User: The target is a bacterial phage tail sheath family protein.

Target sequence: MRDRLAILDTAPNSSVDSVLDQRRRITQGLTEPLNGALYYPWLQTGQDQWVPPCGHVAGIFARTDARVGVFKAPANEEVRDALDLEVAIDKPLQDRLNPEDVNCLRVFPGRGIRVWGARTLNRDPAWRHINVRRLCLTVGRWVDRNMTWAAFEPNDPRLWVRIQRELHPYLTGLWRAGALQGQTPAEGFYVRCDADTNPPETREVGQVVTEIGLAATAPAEFIVVRIIHRTGTTDSV

Starting binder: MEITLKEFLEKLKKDGEVKAIFKDDDGYINYLYAYEDDNDAEYYYLEKDGYPKEISLEEALKYKDLKFKLI

Here is the predicted structure of the unmutated complex.
Amino acid sequence: MRDRLAILDTAPNSSVDSVLDQRRRITQGLTEPLNGALYYPWLQTGQDQWVPPCGHVAGIFARTDARVGVFKAPANEEVRDALDLEVAIDKPLQDRLNPEDVNCLRVFPGRGIRVWGARTLNRDPAWRHINVRRLCLTVGRWVDRNMTWAAFEPNDPRLWVRIQRELHPYLTGLWRAGALQGQTPAEGFYVRCDADTNPPETREVGQVVTEIGLAATAPAEFIVVRIIHRTGTTDSV
Amino acid sequence: MEITLKEFLEKLKKDGEVKAIFKDDDGYINYLYAYEDDNDAEYYYLEKDGYPKEISLEEALKYKDLKFKLI
Repeated sequence: MRDRLAILDTAPNSSVDSVLDQRRRITQGLTEPLNGALYYPWLQTGQDQWVPPCGHVAGIFARTDARVGVFKAPANEEVRDALDLEVAIDKPLQDRLNPEDVNCLRVFPGRGIRVWGARTLNRDPAWRHINVRRLCLTVGRWVDRNMTWAAFEPNDPRLWVRIQRELHPYLTGLWRAGALQGQTPAEGFYVRCDADTNPPETREVGQVVTEIGLAATAPAEFIVVRIIHRTGTTDSV
Repeated sequence: MEITLKEFLEKLKKDGEVKAIFKDDDGYINYLYAYEDDNDAEYYYLEKDGYPKEISLEEALKYKDLKFKLI
């Protein structure tokens, strides 16, 4: 599950103070980054029927992904098939919760129940946004599915050129679709697979390293995704 | 298909809700949302960093020279 974003819910009948404590406890003591997003409050689906929002949020992710793409933040999206919220959240409560990485559901009169936040539980500013994390995970999954061949090739400059050549059209497609910032592709992404990313010590341990820069939030400001292909053979020269 | 801000506003009047993606002059991807309530009041939201902020029509008009793609 490390390549997927987990959708988490608060305990039922939680006050805002309890939610903030729950948020803190979720990440307390973790030694590795958490790929999760927390949602509050619970939804009413029928008379005396209350459910956590995770199922409805998953539906919003799926609908948004199909309509626009995983790179679109799943915020300001209507929660369907829900009658009410366990807790009424206004702007002051939103302003307490969102900075603590709690994504609120809110009623907007005449506009229904909507998801009003798209933060992850990761405190690293580079990974704060759901859509940024999901985009990077999607790129990683694409490589895993479409570039398995790289593990079976000699680790030499010819391989590195081929890796860059295969990645470039995919990333250009993301940039054209609006997943990456920038007025030009060069402001939107870069790919490096060369002698700098593959020094002798890396090649000797059977690794092919590719560095992908993604302008997920600002033009020419890159989040780096490192791809490591592990080979079962020694490098050839 | 790309549309103008005028066409975006016309679609709001016709359909009561409209959403679009656009790229601003600095190369940032933005989302513009608009909807009309039962009293014909209009609401606009601009989303740049995955968090929609309510804006006025006057603020939305600052993007009048850009092209939008409906979503």

Advisor: All structures and outcomes here are computed predictions, with no experimental confirmation.

User: Do the binder mutations Lys23Arg, Ile29Val and Glu36Leu raise, lower or preserve binding?

Advisor: They are predicted to raise it, so this mutant becomes the baseline. In the first strand, Lys23 hydrogen-bonds to the target's Gly182 backbone. Arginine's broader tip also reaches the Trp175 and Leu180 backbones, and it rests against Trp175. That may help, though no mutation is isolated. In the second strand, Val29 keeps isoleucine's contacts with target Gly178 and Gln181, while position 36 stays unengaged.

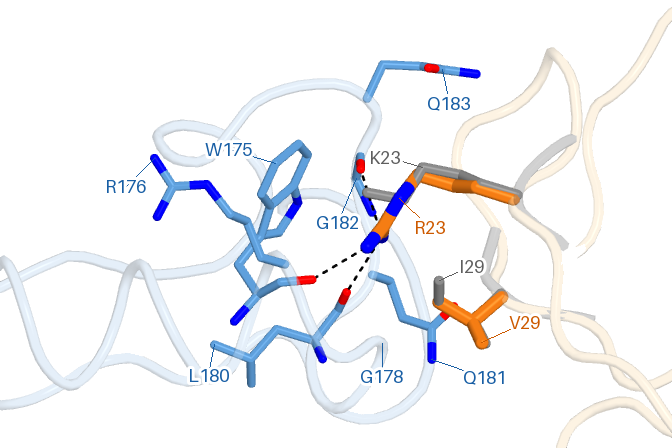
Lys23Arg and Ile29Val near target Trp175 and Gly182, with old side chains gray, new ones orange and target residues blue. Only one of the repeated predictions is pictured each time, with dashes for its possible hydrogen bonds; the text goes by what most predictions agree on, which may be fewer bonds.

User: After Ile21Tyr and Tyr31Trp, does binding go down?

Advisor: Yes, predicted binding drops. Tyr21, in the first strand, adds hydrogen bonds to the target's Arg176 and Ala177 backbones. Trp31, in the second, spreads from target Lys72 onto Val68 and Phe71. Binder Tyr35 loses its hydrogen bond to target Arg111, but the contacts leave the decline largely unexplained.

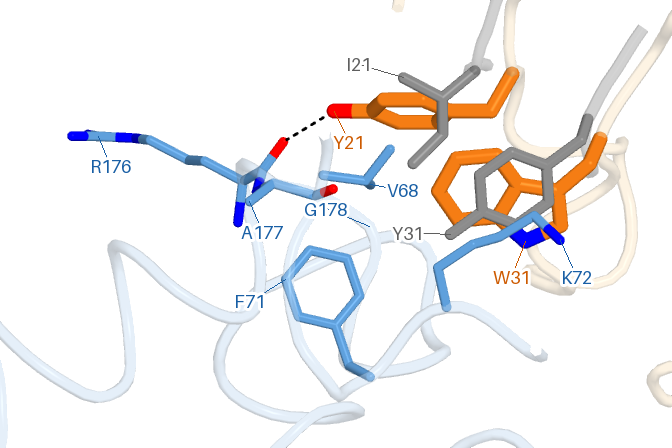
Ile21Tyr and Tyr31Trp with target Val68, Phe71, Lys72 and Ala177.

User: Do Asp25Gln, Asp26Gly and Tyr43His favour binding or disfavour it?

Advisor: Neither, the predictions suggest. Loop position 25 loses its backbone hydrogen bond to target Gln183, position 26 remains peripheral, and position 43, in the third strand, stays unengaged. The loop's acidic side chains seem dispensable.

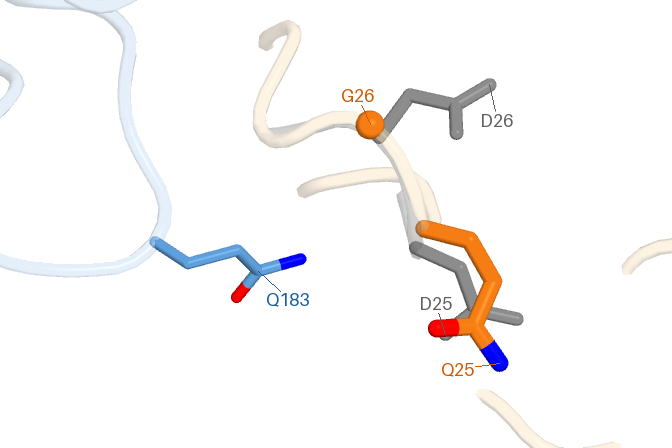
Asp25Gln and Asp26Gly beside target Gln183.

User: Are Tyr28Phe, Tyr31Trp and Pro52Glu bad news for binding?

Advisor: Yes, predicted binding suffers badly. Second-strand Phe28 still lies against target Ala218 and Pro219, and Trp31 against Lys72. Loop residue Glu52 keeps proline's contact with target Trp116 but loses Asn76. Replacing a rigid ring with a charge may be costly, though the other mutations could contribute.

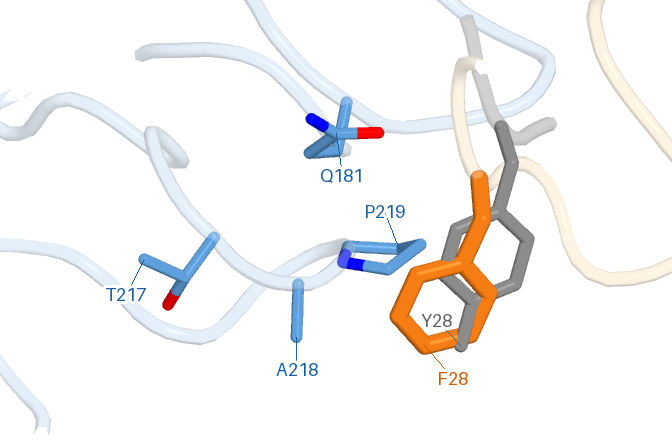
Tyr28Phe beside target Ala218 and Pro219.

User: Does Asp26Asn with Tyr35Met and Tyr43Lys retain, exceed or fall short of baseline binding?

Advisor: It retains it in the prediction. Second-strand Met35 gives up tyrosine's hydrogen bond to target Arg111 but nestles among Phe108, Arg111, Arg114 and Trp116. The backbones of binder Gly16 and Leu36 now bond to Arg111, perhaps compensating. Positions 26 and 43 remain marginal.

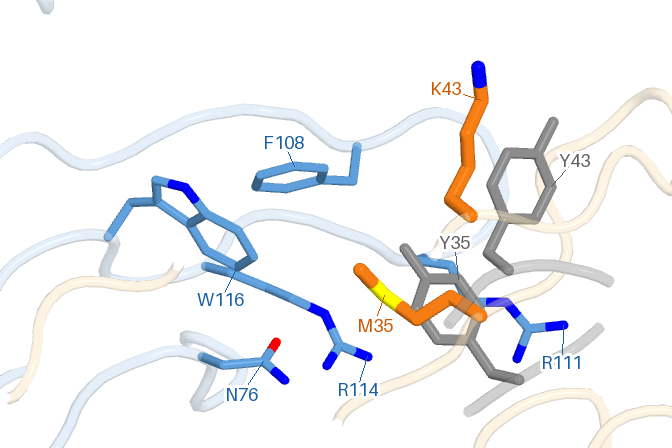
Tyr35Met and Tyr43Lys with target Phe108, Arg111 and Trp116.

User: Do Gly27Ser, Tyr28Phe and Asp37Ser raise, lower or preserve binding?

Advisor: They sharply lower predicted binding. Second-strand Ser27 keeps glycine's backbone bond with target Gly182 but adds a side chain against Gly182, Gln183 and Pro219, while binder Asp25 loses its bond to Gln183. Crowding is plausible. However, Phe28, despite unchanged contacts, again accompanies a large drop. Position 37 stays unengaged.

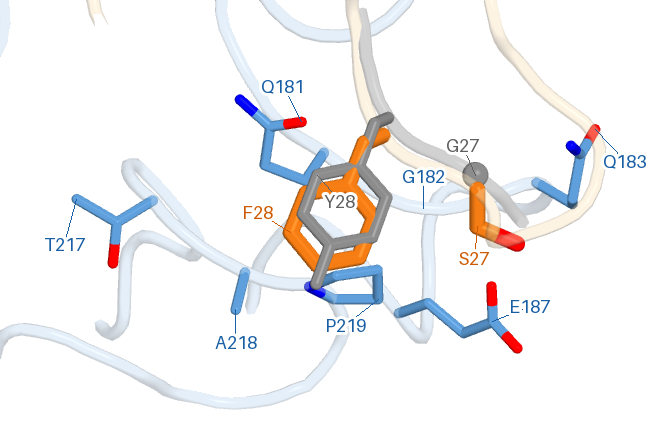
Gly27Ser and Tyr28Phe near target Gly182, Gln183 and Pro219.

User: Does binding fall after Val29Asn and Asp49Ala?

Advisor: Yes, it is predicted to fall. Asn29 keeps valine's contacts and adds hydrogen bonds to target Gly178, Leu180 and Gln181, which may not repay stripping water from its amide. Loop position 49 loses its backbone bond to target His129.

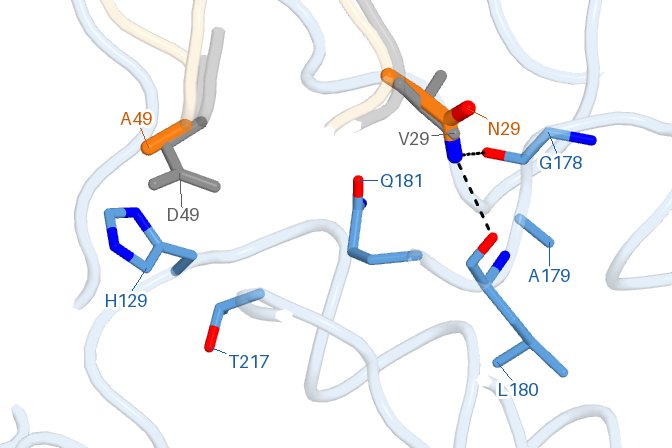
Val29Asn and Asp49Ala with target His129, Gly178 and Gln181.

User: Is binding favoured or disfavoured by Lys19Gln, Tyr35Met and Tyr43Glu?

Advisor: Neither, by the prediction. First-strand Lys19 pairs with target Glu77 but sits near positive Arg67, and glutamine removes both attraction and repulsion. Met35 leans on target Phe108 and Arg111, and Glu43 grazes Phe108. Binder Glu47 loses its salt bridge to target Lys72.

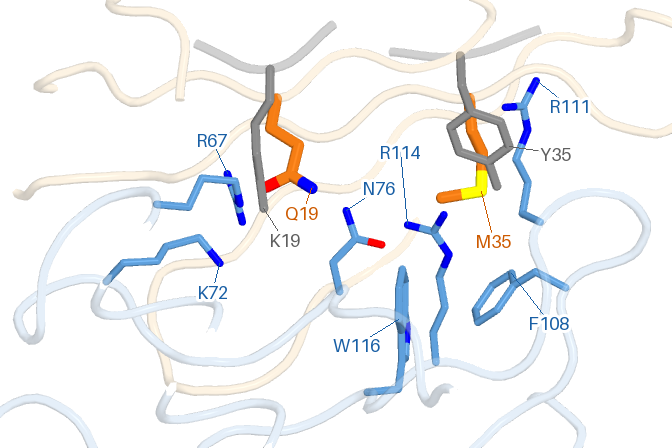
Lys19Gln and Tyr35Met with target Arg67, Phe108 and Arg111.

User: Are Glu17Tyr and Lys19Trp bad news?

Advisor: No, the prediction is neutral. Trp19 trades lysine's charge interactions for packing against target Arg67, perhaps an even exchange. Earlier in that strand, Tyr17 loses glutamate's faint contact with target Arg114.

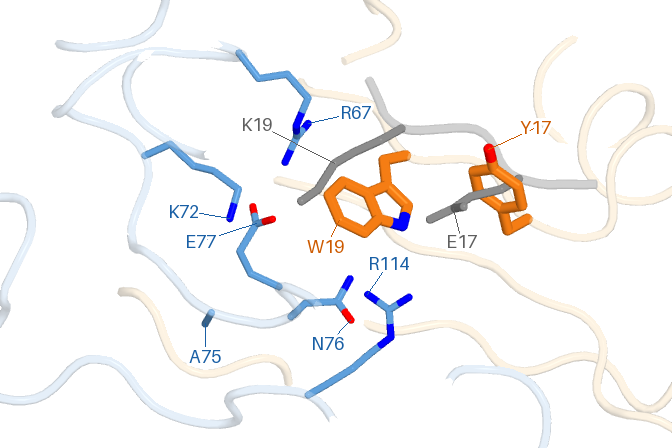
Glu17Tyr and Lys19Trp with target Arg67, Glu77 and Arg114.

User: How do Tyr35Met and Tyr43Glu alone compare with the baseline?

Advisor: They match its predicted binding. Met35 leaves target Arg111 for Phe108 and Trp116, good partners for a flexible nonpolar chain, and the binder's backbone again takes up Arg111. Glu43 only brushes Phe108.

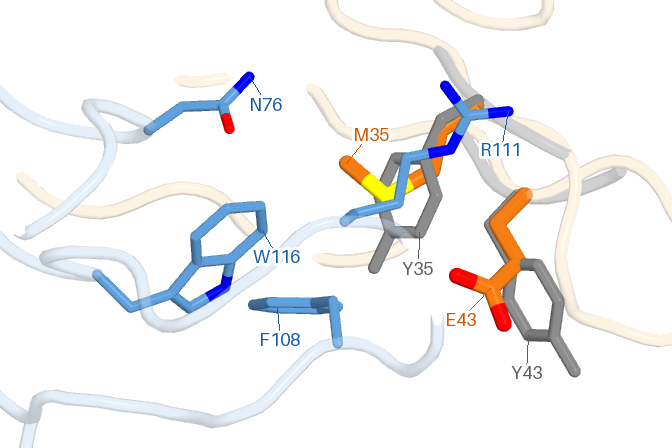
Tyr35Met and Tyr43Glu near target Phe108 and Arg111, with the old binder laid onto the new pose.

User: Do Ile21Trp, Tyr31Leu and Asp49Asn raise, lower or preserve binding?

Advisor: They preserve predicted binding. Trp21 settles against target Ala177 and Gly178, which isoleucine only skims, while the smaller Leu31 nearly lets go of Lys72. Asn49 keeps the bond to target His129 and adds one to Thr217's backbone. Gains and losses may cancel.

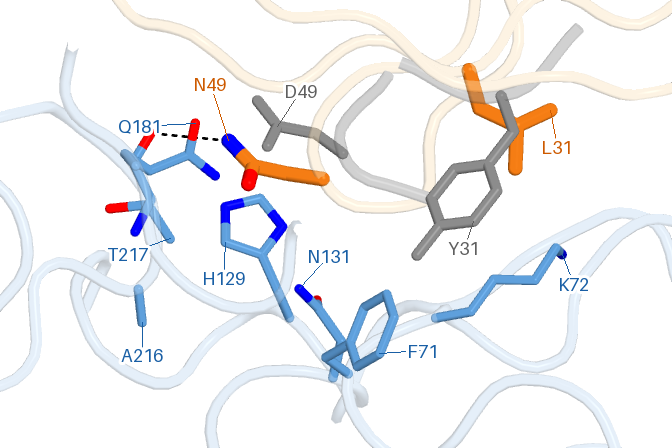
Tyr31Leu and Asp49Asn with target Lys72, His129 and Thr217.

User: With Tyr35Met, Asp37Asn and Tyr43Glu, does binding go down?

Advisor: No, it stays level in the prediction. Met35 again swaps a hydrogen bond for packing on target Phe108, staying against Arg111. Asn37 comes just within reach of target Pro109, and Glu43 finds no steady partner.

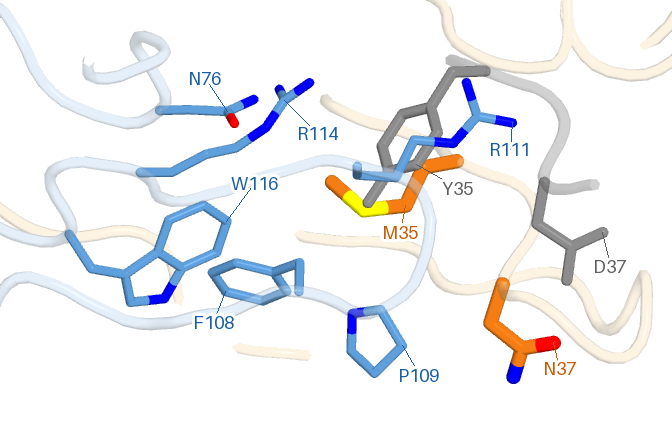
Tyr35Met and Asp37Asn near target Phe108, Pro109 and Arg111.

User: Do Lys19Gln and Lys53Arg favour binding or disfavour it?

Advisor: They favour predicted binding, and this mutant becomes the baseline. Gln19 gives up the salt bridge with target Glu77 but replaces repulsion from Arg67 with a hydrogen bond. That bond may matter, since it is absent in the earlier, neutral Gln19 mutant. Loop position 53 has no steady contact either way, but an indirect effect remains possible. Binder Tyr35 now bonds to target Asn76 instead of Arg111.

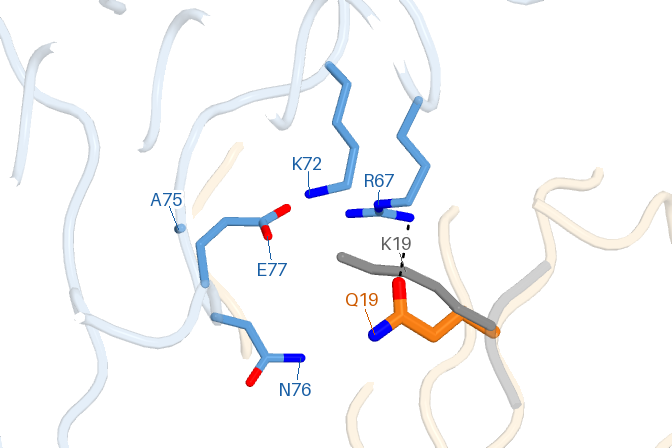
Lys19Gln near target Arg67 and Glu77.

User: Are Tyr28Met, Tyr35Arg and Glu47Lys bad news for binding?

Advisor: Yes, predicted binding suffers severely, and the binder cannot be placed reliably. Judging from the baseline, third-strand Lys47 would turn a salt bridge with target Lys72 into repulsion, Arg35 would face target Arg111, and Met28 would remove the ring against Pro219. Any of these could contribute.

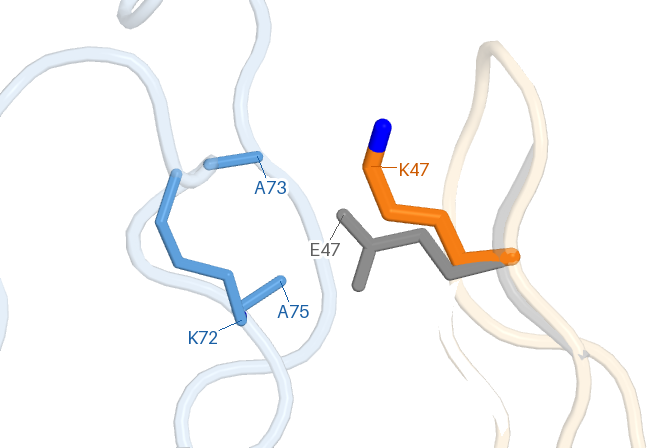
Glu47Lys near target Lys72, with the mutant laid onto the earlier design's pose.

User: Does Tyr35Gly with Asp49Leu and Tyr51Arg retain, exceed or fall short of baseline binding?

Advisor: It retains it, as modelled. Gly35 loses tyrosine's contacts, and Leu49 exchanges target His129 for Thr217. Loop residue Arg51 abandons packing on target Gln94, Asn98 and Trp116 and approaches positive Arg119. New binder contacts with target Gly110 and Arg111 may compensate, but the tolerance is hard to explain.

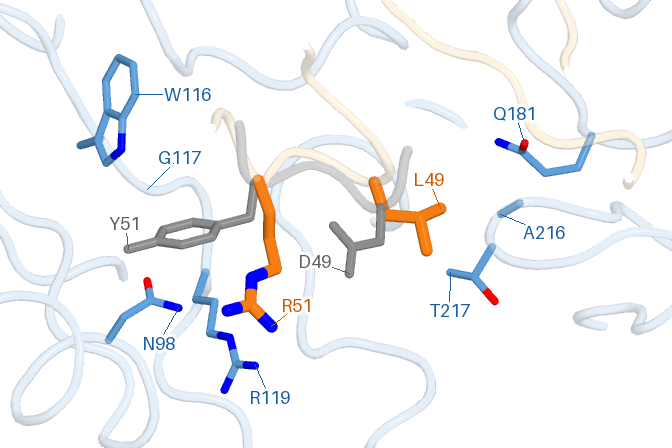
Asp49Leu and Tyr51Arg with target Trp116, Arg119 and Thr217.

User: Do Ile21Phe and Tyr28Trp raise, lower or preserve binding?

Advisor: They lower predicted binding. Phe21 extends from target Gly178 to Ala177, and Trp28 still meets Ala218 and Pro219, while binder Tyr51 loses target Trp116. Since tryptophan at 21 appears in a neutral mutant, position 28 is the likelier cause, though the contacts do not settle it.

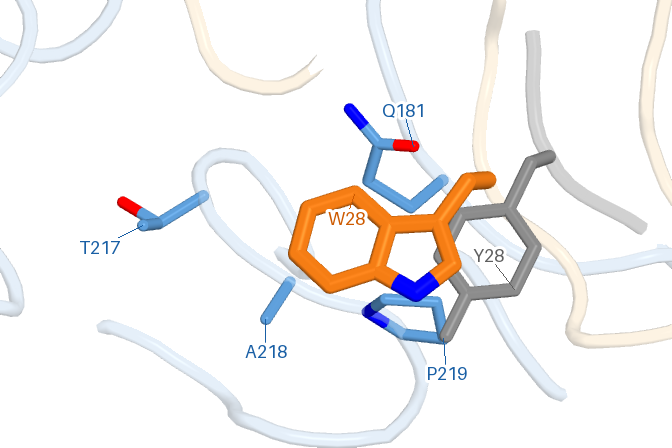
Tyr28Trp beside target Ala218 and Pro219.

User: After Arg23Asn and Tyr35Ile, is binding down?

Advisor: Yes, in the prediction. Asn23 seems too short to reach the target's Trp175, Leu180 and Gly182 backbones. Ile35 stays against target Arg111 but cannot bond to Asn76, and binder Tyr33 loses target Lys72. Position 35 tolerates much elsewhere, so suspicion falls on Asn23.

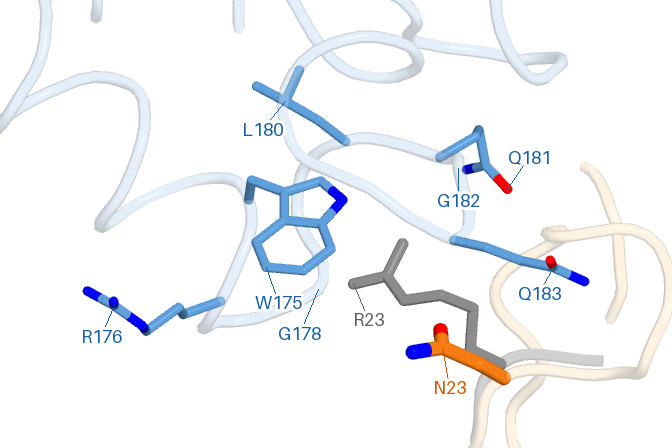
Arg23Asn near target Trp175, Leu180 and Gly182.

User: Do Arg23Lys, Asp26Asn and Tyr35Gln favour binding or disfavour it?

Advisor: Neither, the prediction suggests. Lys23 keeps only the bond to target Gly182, Asn26 stays peripheral, and Gln35 hydrogen-bonds to target Asn76 and Arg111. Either lysine suffices at 23 or glutamine makes up the difference.

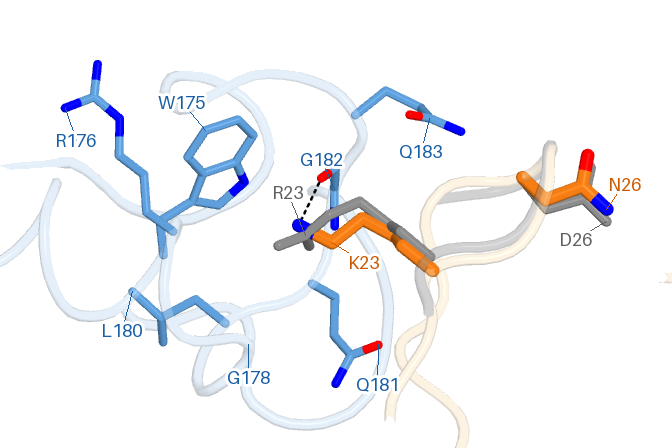
Arg23Lys and Asp26Asn near target Trp175, Gly182 and Gln183.

User: Which design is best overall, and what does this target want?

Advisor: The best carries Lys19Gln, Lys23Arg, Ile29Val, Glu36Leu and Lys53Arg, and its predicted binding far exceeds the starting binder's.

Final sequence: MEITLKEFLEKLKKDGEVQAIFRDDDGYVNYLYAYLDDNDAEYYYLEKDGYPREISLEEALKYKDLKFKLI

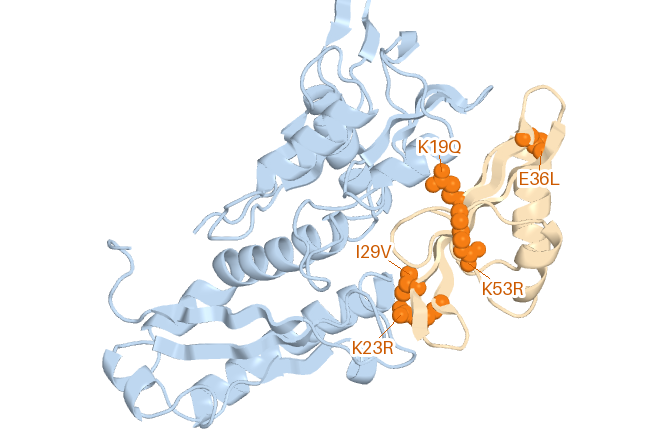
The final complex, with the target pale blue, the binder pale orange and side chains that differ from the start as orange spheres.

Although no mutation is tested alone, the predictions favour a long, positive side chain at binder position 23, reaching the target backbone around Trp175 and Gly182. Alongside it, they favour Gly27 against target Gly182, Tyr28 on Ala218 and Pro219, and a branched nonpolar residue at 29. Neutral Gln19 appears to suit target Arg67. Binder Tyr31, Tyr33 and Glu47 gather around target Lys72, while Tyr45, Tyr51 and Pro52 cover Trp116. Positions 26, 35, 43 and 49 accept varied side chains.

The predictions argue against replacing binder Gly27, Tyr28 or Pro52, placing tryptophan at 31 or asparagine at 23 or 29, and facing target Lys72 with a positive charge. Extra contacts alone do not ensure better predicted binding.